The target was a bacterial WLM domain-containing protein.

Target sequence: MDSYLLPMEIRDAEQYRMNLEAILQQHGDRPVHLLIVEDIHEWYETRSGGPRGNPPAMAIVDRESGSWGILLRRRIDADWVQSILSRIEFGGFWKTRQVLNTTEKFLEHLVLHELAHLQNDWGQERENNCDAWAFEKMGADAI

Starting minibinder sequence: MIESYGRYSDEKENFFFQQVRIIADSPGLSREERIEALRELYAEFEDVLPPSDEEYLERFLERV

In silico complex, binder last:
């Protein structure tokens, strides 16, 4: 098979900012700051003092103000997109590739997954719950 | 102070899930061969995955 079986990539998430902010406003209990950055590791490390990986998105809380934020990488290459889709499928959502079949749908799920962490106070042990929550908010069934 | 939720992803975890997809979709492997390969892959990477992923592995293998 040729290269068009390879998954999508996000070359500039800023192109989707208005849509993503609208989705966060629609489903969030409070305002969420969408922070589109080149490098989440660099952004987070300089402000938290702790090392983190460089994921494509990350839910954050400013403990002083209580403000909610979602960091989103401006660029997410195809290998990262495939890895994320595989992880979601691994968690039991077998129709993930059918539902998340456009850049817009992929990014919507990605930010809703992070919003699920904030809304429900779910840590890393609840990654599968965050994916289920995100699909529910999208009106999608990925089983 | 800025705090984060959820797990961070690293290159090893990213590689693991890329390999899961490659094995699960392999056109040259039987179902039993795909299951065996996935179990071997998981064993290699289990020290970098959350503990709950073992439960998901078994559920995933039922569908391979």
């Amino acid at each position: 098979m040729d290269s068009y079986l390879l998954p999508m990539e996000i070359r500039d998430a800023e192109q989707y900012r208005m849509n993503l902010e609208a989705i966060l406003q629609q489903h969030g209990d409070r305002p969420v700051h969408l922070l589109i950055v080149e490098d989440i590791h660099e952004w987070y490390e300089t402000r938290s003092g702790g090392p983190r990986g460089n994921p494509p998105a990350m839910a954050i809380v400013d403990r002083e103000s209580g403000s909610w934020g979602i960091l989103l990488r401006r660029r997410i290459d195809a290998d990262w997109v495939q890895s994320i889709l595989s992880r979601i499928e691994f968690g039991g959502f077998w129709k993930t590739r059918q539902v998340l079949n456009t850049t817009e749908k992929f990014l919507e799920h990605l930010v809703l997954h992070e919003l699920a962490h904030l809304q429900n106070d779910w840590g890393q042990e609840r990654e599968n719950n965050c994916d289920a929550w995100a699909f529910e908010k999208m009106g999608a069934d990925a089983i | 102070m800025i705090e984060s939720y959820g797990r961070y992803s690293d290159e090893k975890e990213n590689f693991f899930f890329q390999q899961v997809r490659i094995i699960a979709d392999s056109p040259g492997l039987s179902r039993e061969e795909r299951i065996e390969a996935l179990r071997e892959l998981y064993a290699e990477f289990e020290d970098v995955l959350p503990p709950s992923d073992e439960e998901y592995l078994e559920r995933f293998l039922e569908r391979v």

All structures and effects on binding were computed by a structure prediction model, and none was measured.

The first round, I2P, was predicted to impair binding. Binder Ile2 had rested against target Tyr44, Ile60 and Asp62, in a strand that paired with a target strand, and the variant could not be placed with confidence. Proline lacks an amide hydrogen and restricts the backbone, so it probably disturbed this pairing.

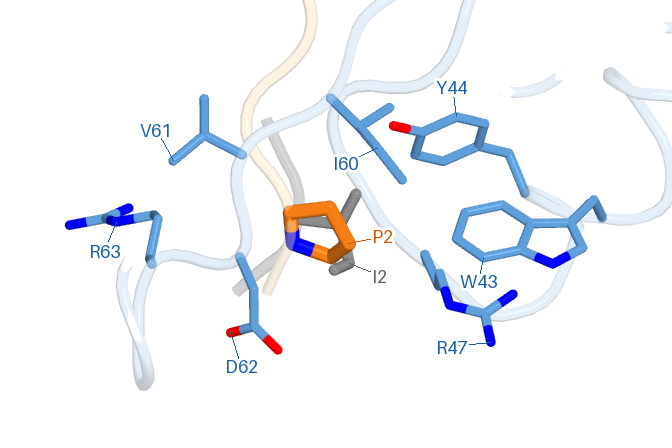
The I2P edit, with the old side chain in gray, the new one in orange and target residues, including Tyr44, Ile60 and Asp62, in blue. Dashes in these pictures mark polar contacts in a single prediction; a bond that most other predictions lack is treated as absent in the text.

F60A was disfavored by the calculation. Phe60, in the binder's third helix, had contacted target Phe90, and with alanine no reliable complex emerged. A methyl group was probably too small to cover this hydrophobic surface.

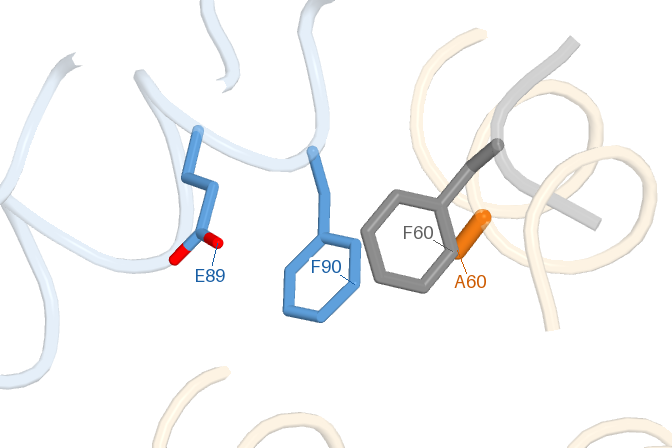
The F60A edit beside target Glu89 and Phe90.

With S4D, predicted binding was weaker. Ser4 of the binder strand had hydrogen-bonded to target Tyr44 and Arg52 and lain against Met58, whereas the variant's position was uncertain. The site may have had little room for a larger, charged group, despite the nearby arginine.

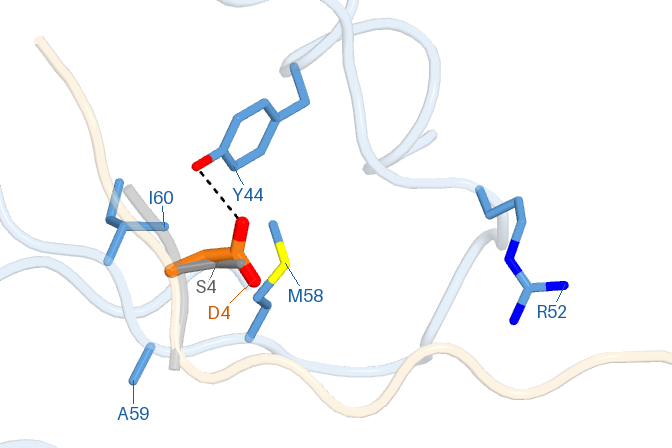
The S4D edit among target Tyr44, Arg52 and Met58.

R7Y was predicted to be harmful. Arg7, in the loop after the binder strand, had touched target Gln124 and Glu127 while lying near the like charge of Arg87. Tyrosine removed that potential repulsion but left the binding mode unresolved, perhaps because a rigid ring suited the polar site poorly.

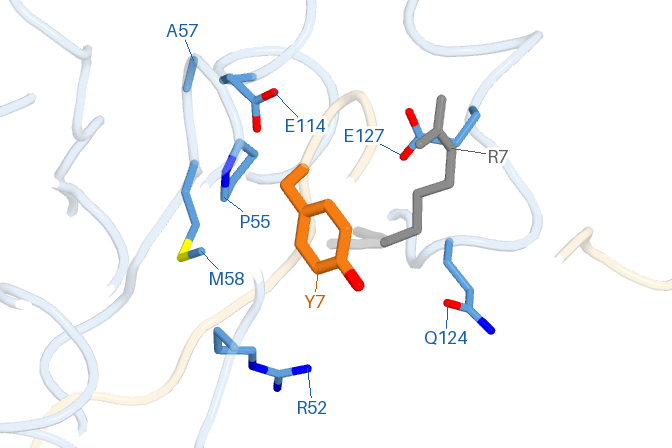
The R7Y variant laid onto the earlier design's pose, near target Gln124 and Glu127.

Y56D was predicted to improve binding and gave the new working design. Tyr56, in the binder's third helix, had leaned on target Phe90, Gly91 and Asn128. Aspartate kept the Phe90 contact and hydrogen-bonded to Asn128. Elsewhere, binder Asp25 gained a salt bridge to target Arg97, and binder Arg7 exchanged contact with target Gln124 for Arg87. The new polar interactions plausibly accounted for the gain.

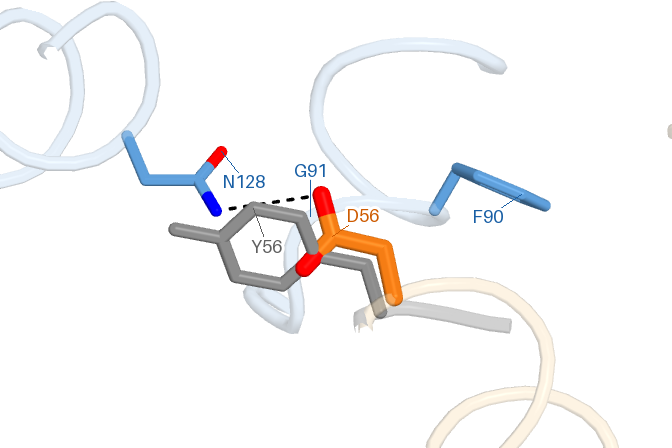
The Y56D edit with target Phe90, Gly91 and Asn128.

In the sixth round, Q18N was favored by the calculation and was carried forward. Gln18, in the binder's first helix, had simply rested against target Asp79 and Ser83, while asparagine hydrogen-bonded to their backbone. Binder Asn14 also gained a hydrogen bond to target Asp79. The shorter side chain apparently placed its amide better against this target helix.

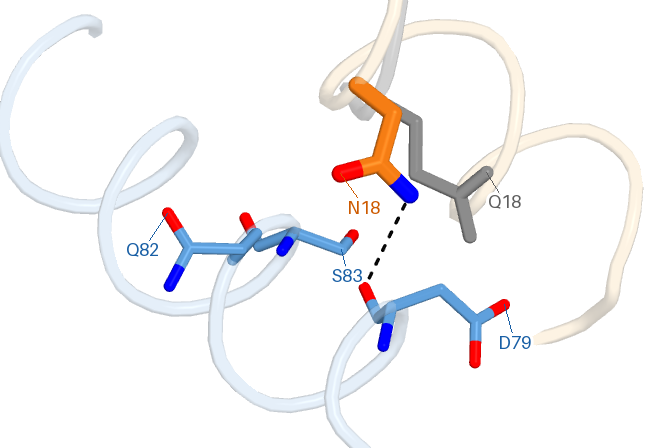
The Q18N edit with target Asp79, Gln82 and Ser83.

S9A was predicted to be harmless, but offered no gain and was not kept. At this binder loop position, alanine touched target Pro55 and Trp80 just as serine had, suggesting that the hydroxyl contributed little.

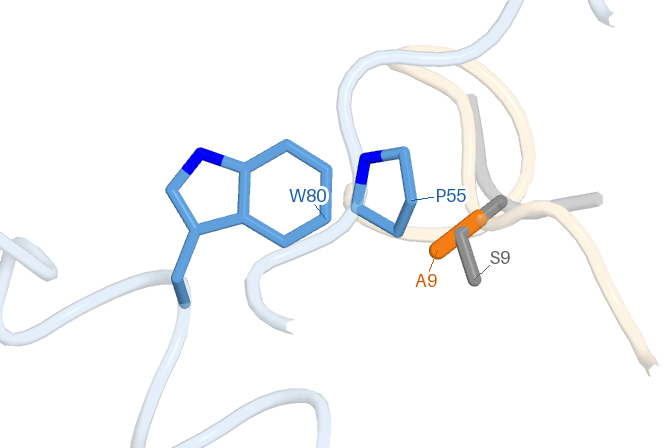
The S9A edit beside target Pro55 and Trp80.

F60L made predicted binding much weaker. In the working design, binder Phe60 lay against target Glu89, Phe90 and Trp94, and with leucine the model found no dependable arrangement of the two chains. Hydrophobicity alone therefore seemed insufficient at this aromatic patch.

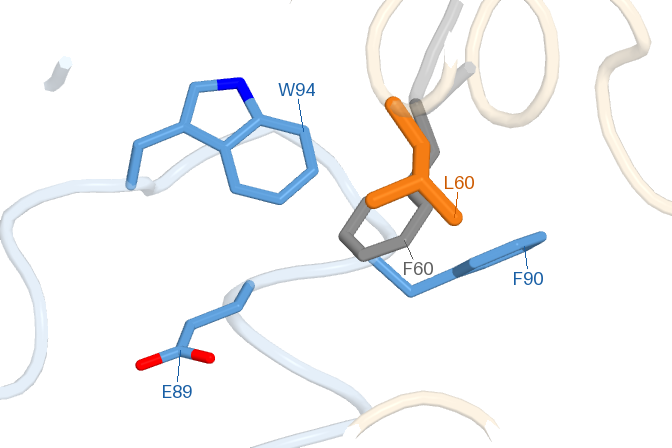
The F60L edit with target Glu89, Phe90 and Trp94.

N14D was strongly disfavored by the calculation. Asn14, in the binder's first helix, had hydrogen-bonded to target Asp79 and Ser83, whereas aspartate bonded to Trp80 and Ser83. Binder Asn18 also lost its bonds to the target backbone, and binder Ser9 lost contact with target Trp80. A carboxylate cannot donate a hydrogen bond to Asp79 and would repel it, which probably unsettled the surrounding network.

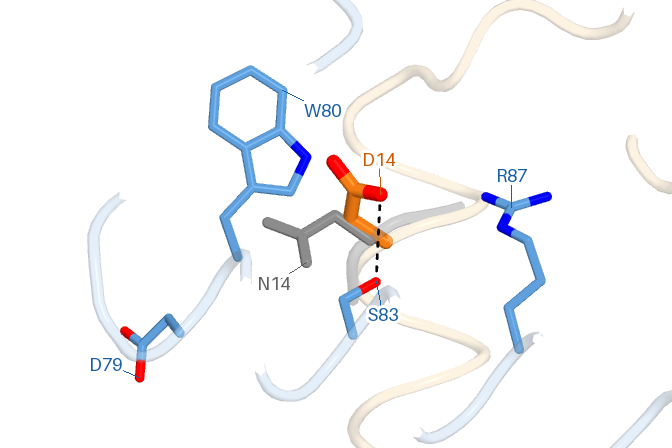
The N14D edit among target Asp79, Trp80 and Ser83.

F17M was predicted to impair binding severely. From the binder's first helix, Phe17 had nestled among target Ser83, Ser86, Arg87 and Phe90, and the variant could not be docked with any certainty. Flexible methionine presumably failed to fill the space of the broad, flat ring.

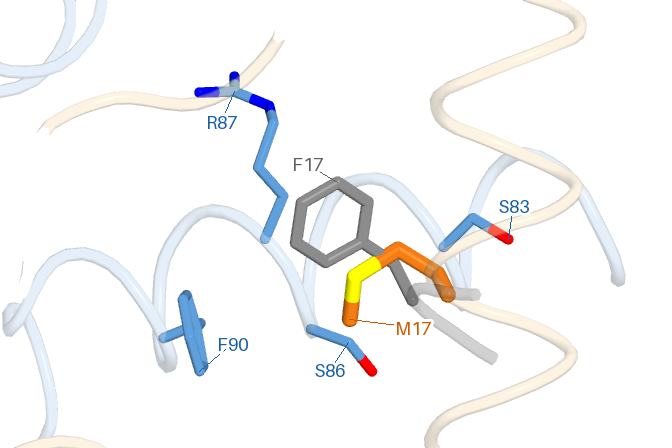
The F17M edit with target Ser83, Ser86, Arg87 and Phe90.

Y8A left predicted binding about the same and was not adopted. Binder loop residue Tyr8 had contacted target Pro51 in the working design, while alanine only grazed Gly53, Asn54 and Pro55. Binder Tyr5 gained contact with target Ala59. The ring at position 8 appeared dispensable.

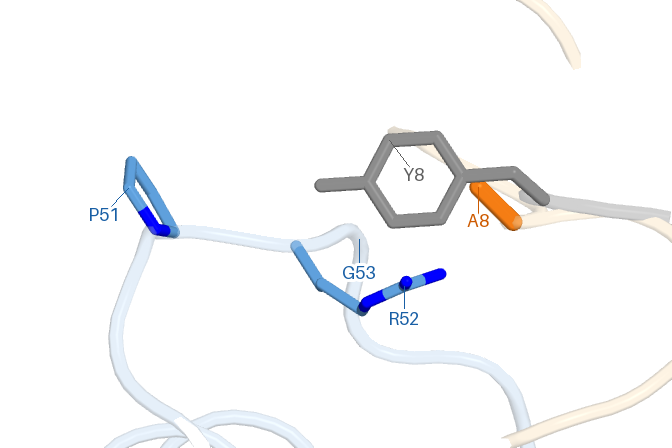
The Y8A edit near target Pro51, Arg52 and Gly53.

In the twelfth round, F60W was predicted to be very harmful. The fit of binder Phe60 against target Glu89, Phe90 and Trp94 gave way to a poorly defined complex. Since alanine and leucine had also been disfavored, the site seemed to need the particular size and shape of a phenyl ring.

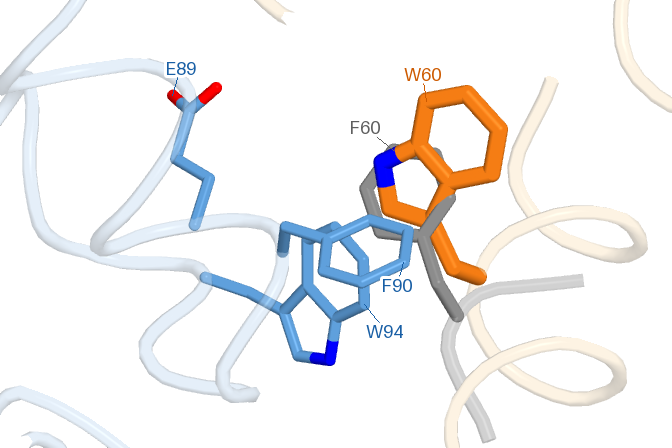
The F60W edit beside target Glu89, Phe90 and Trp94.

R7Q weakened predicted binding. Glutamine still touched target Glu127 but lacked the backbone hydrogen bond that binder Arg7 had made with it. The links from binder Asn14 to target Asp79 and from binder Asp25 to target Arg97 also disappeared. Arginine's length and positive charge may both have been useful beside the glutamate.

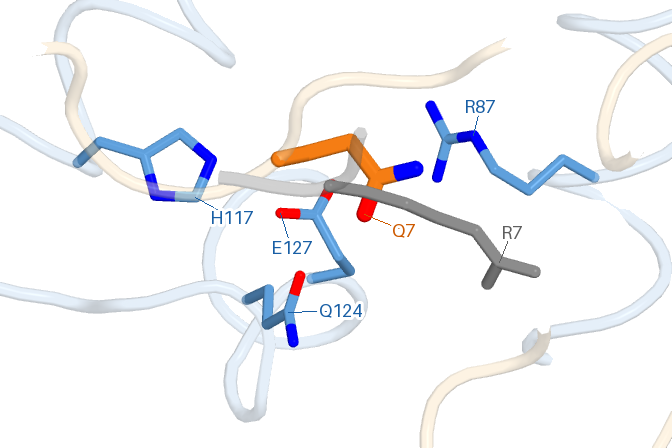
The R7Q edit with target Arg87, Gln124 and Glu127.

R7G was predicted to impair binding greatly. Glycine gave up the interactions of binder Arg7 with target Glu127 and only brushed Gln124. Binder Ile2 lost a backbone hydrogen bond to target Tyr44, and binder Ser9 lost contact with target Trp80. Removing the side chain probably loosened the loop as well, which would explain a larger penalty than with tyrosine or glutamine.

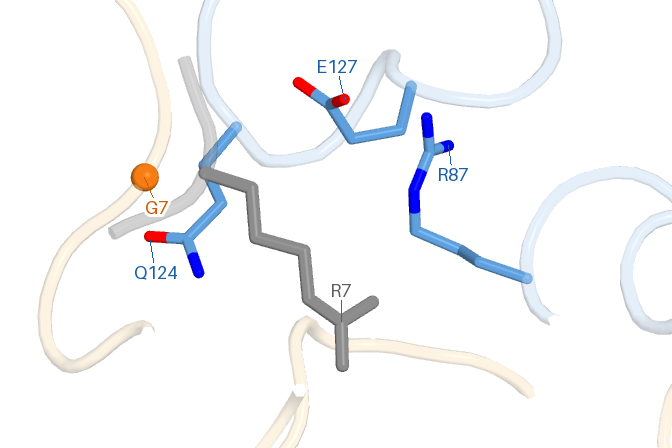
The R7G edit near target Arg87, Gln124 and Glu127.

P27W was neutral in the calculation, and the working design stayed as it was. Neither residue at this binder loop position made lasting contact with the target. A hydrogen bond from binder Arg21 to target Gln82 was lost without evident cost.

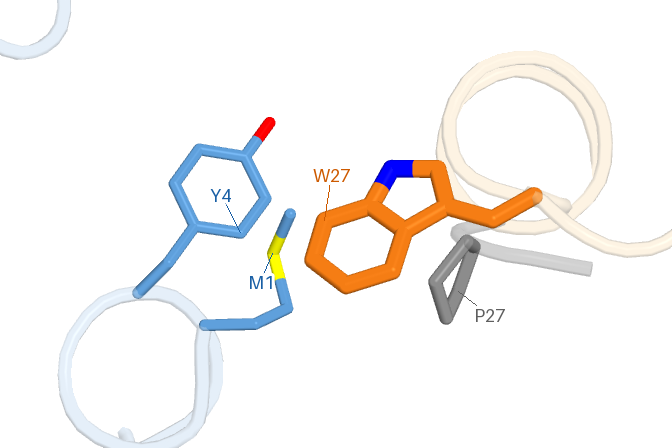
The P27W edit, shown with target Met1 and Tyr4.

E3K was predicted to be harmless but no better, and was not retained. Glu3 of the binder strand had formed a salt bridge with target Arg63, and lysine formed one with target Asp121 instead. The backbone pairing with target Val61 persisted, although neighboring contacts shifted. One salt bridge may have compensated for the other.

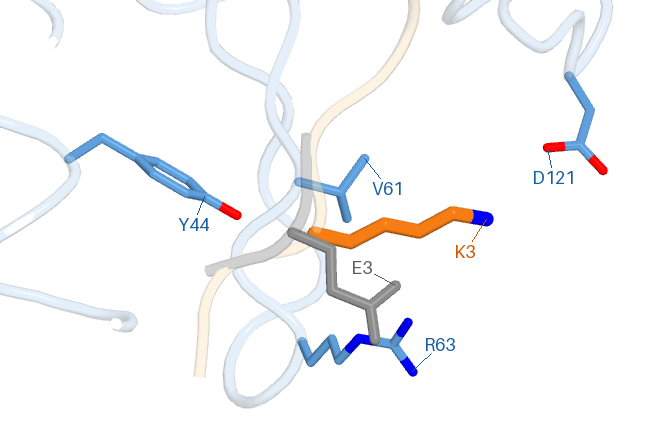
The E3K edit with target Val61, Arg63 and Asp121.

S9F was predicted to be helpful and entered the working design. Phenylalanine kept the contacts of binder Ser9 with target Pro55 and Trp80 and extended to Ser83 and Arg87, although binder Asn18 lost its hydrogen bond to the target Ser83 backbone. Because alanine had changed little here, the gain probably came from the ring covering surface that small residues could not reach.

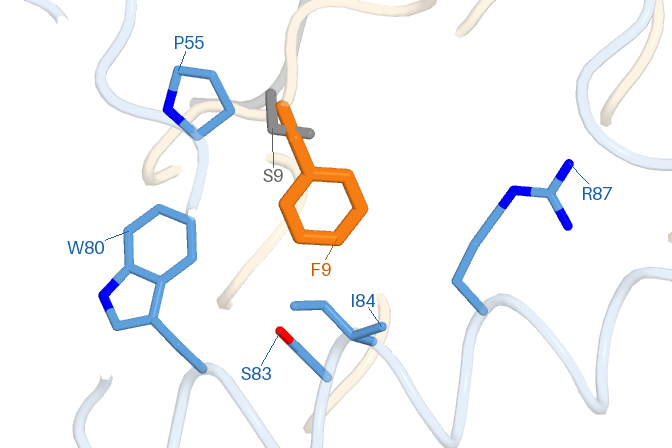
The S9F edit among target Pro55, Trp80, Ser83 and Arg87.

The best design overall combined S9F, Q18N and Y56D. Its predicted binding was much stronger than that of the starting design, and its interface was modelled with confidence.

Final sequence: MIESYGRYFDEKENFFFNQVRIIADSPGLSREERIEALRELYAEFEDVLPPSDEEDLERFLERV

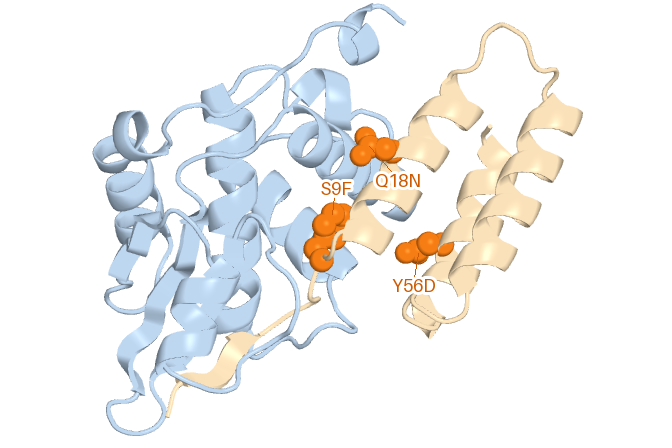
The whole final complex, with the target in pale blue, the binder in pale orange and the side chains that differ from the start as orange spheres.

Taken together, the predictions favored a binder that paired its N-terminal strand with target Ala59 and Val61 and laid its helices against the target surface from Asp79 to Arg97. In the strand, isoleucine was preferred to proline at position 2, and serine to aspartate at position 4, both beside target Tyr44. Binder Tyr5 contacted target Val61, His117, Leu118 and Asp121, but was never varied. The following binder loop fared best with arginine at position 7, next to target Glu127, rather than tyrosine, glutamine or especially glycine.

Phenylalanine was favored at binder position 9, against target Pro55 and Trp80, and at positions 17 and 60, around target Phe90. Methionine at 17 carried a large predicted cost, and both smaller and larger side chains were disfavored at 60. Short polar residues suited the neighboring sites: asparagine at binder positions 14 and 18, facing target Asp79 and Ser83, and aspartate at 56, facing target Asn128. Binder positions 3, 8 and 27 tolerated the edits tried. The calculations thus favored well-fitted phenyl rings flanked by short hydrogen-bonding side chains, and argued against disrupting the strand, replacing those rings or placing a negative charge at position 14, beside target Asp79.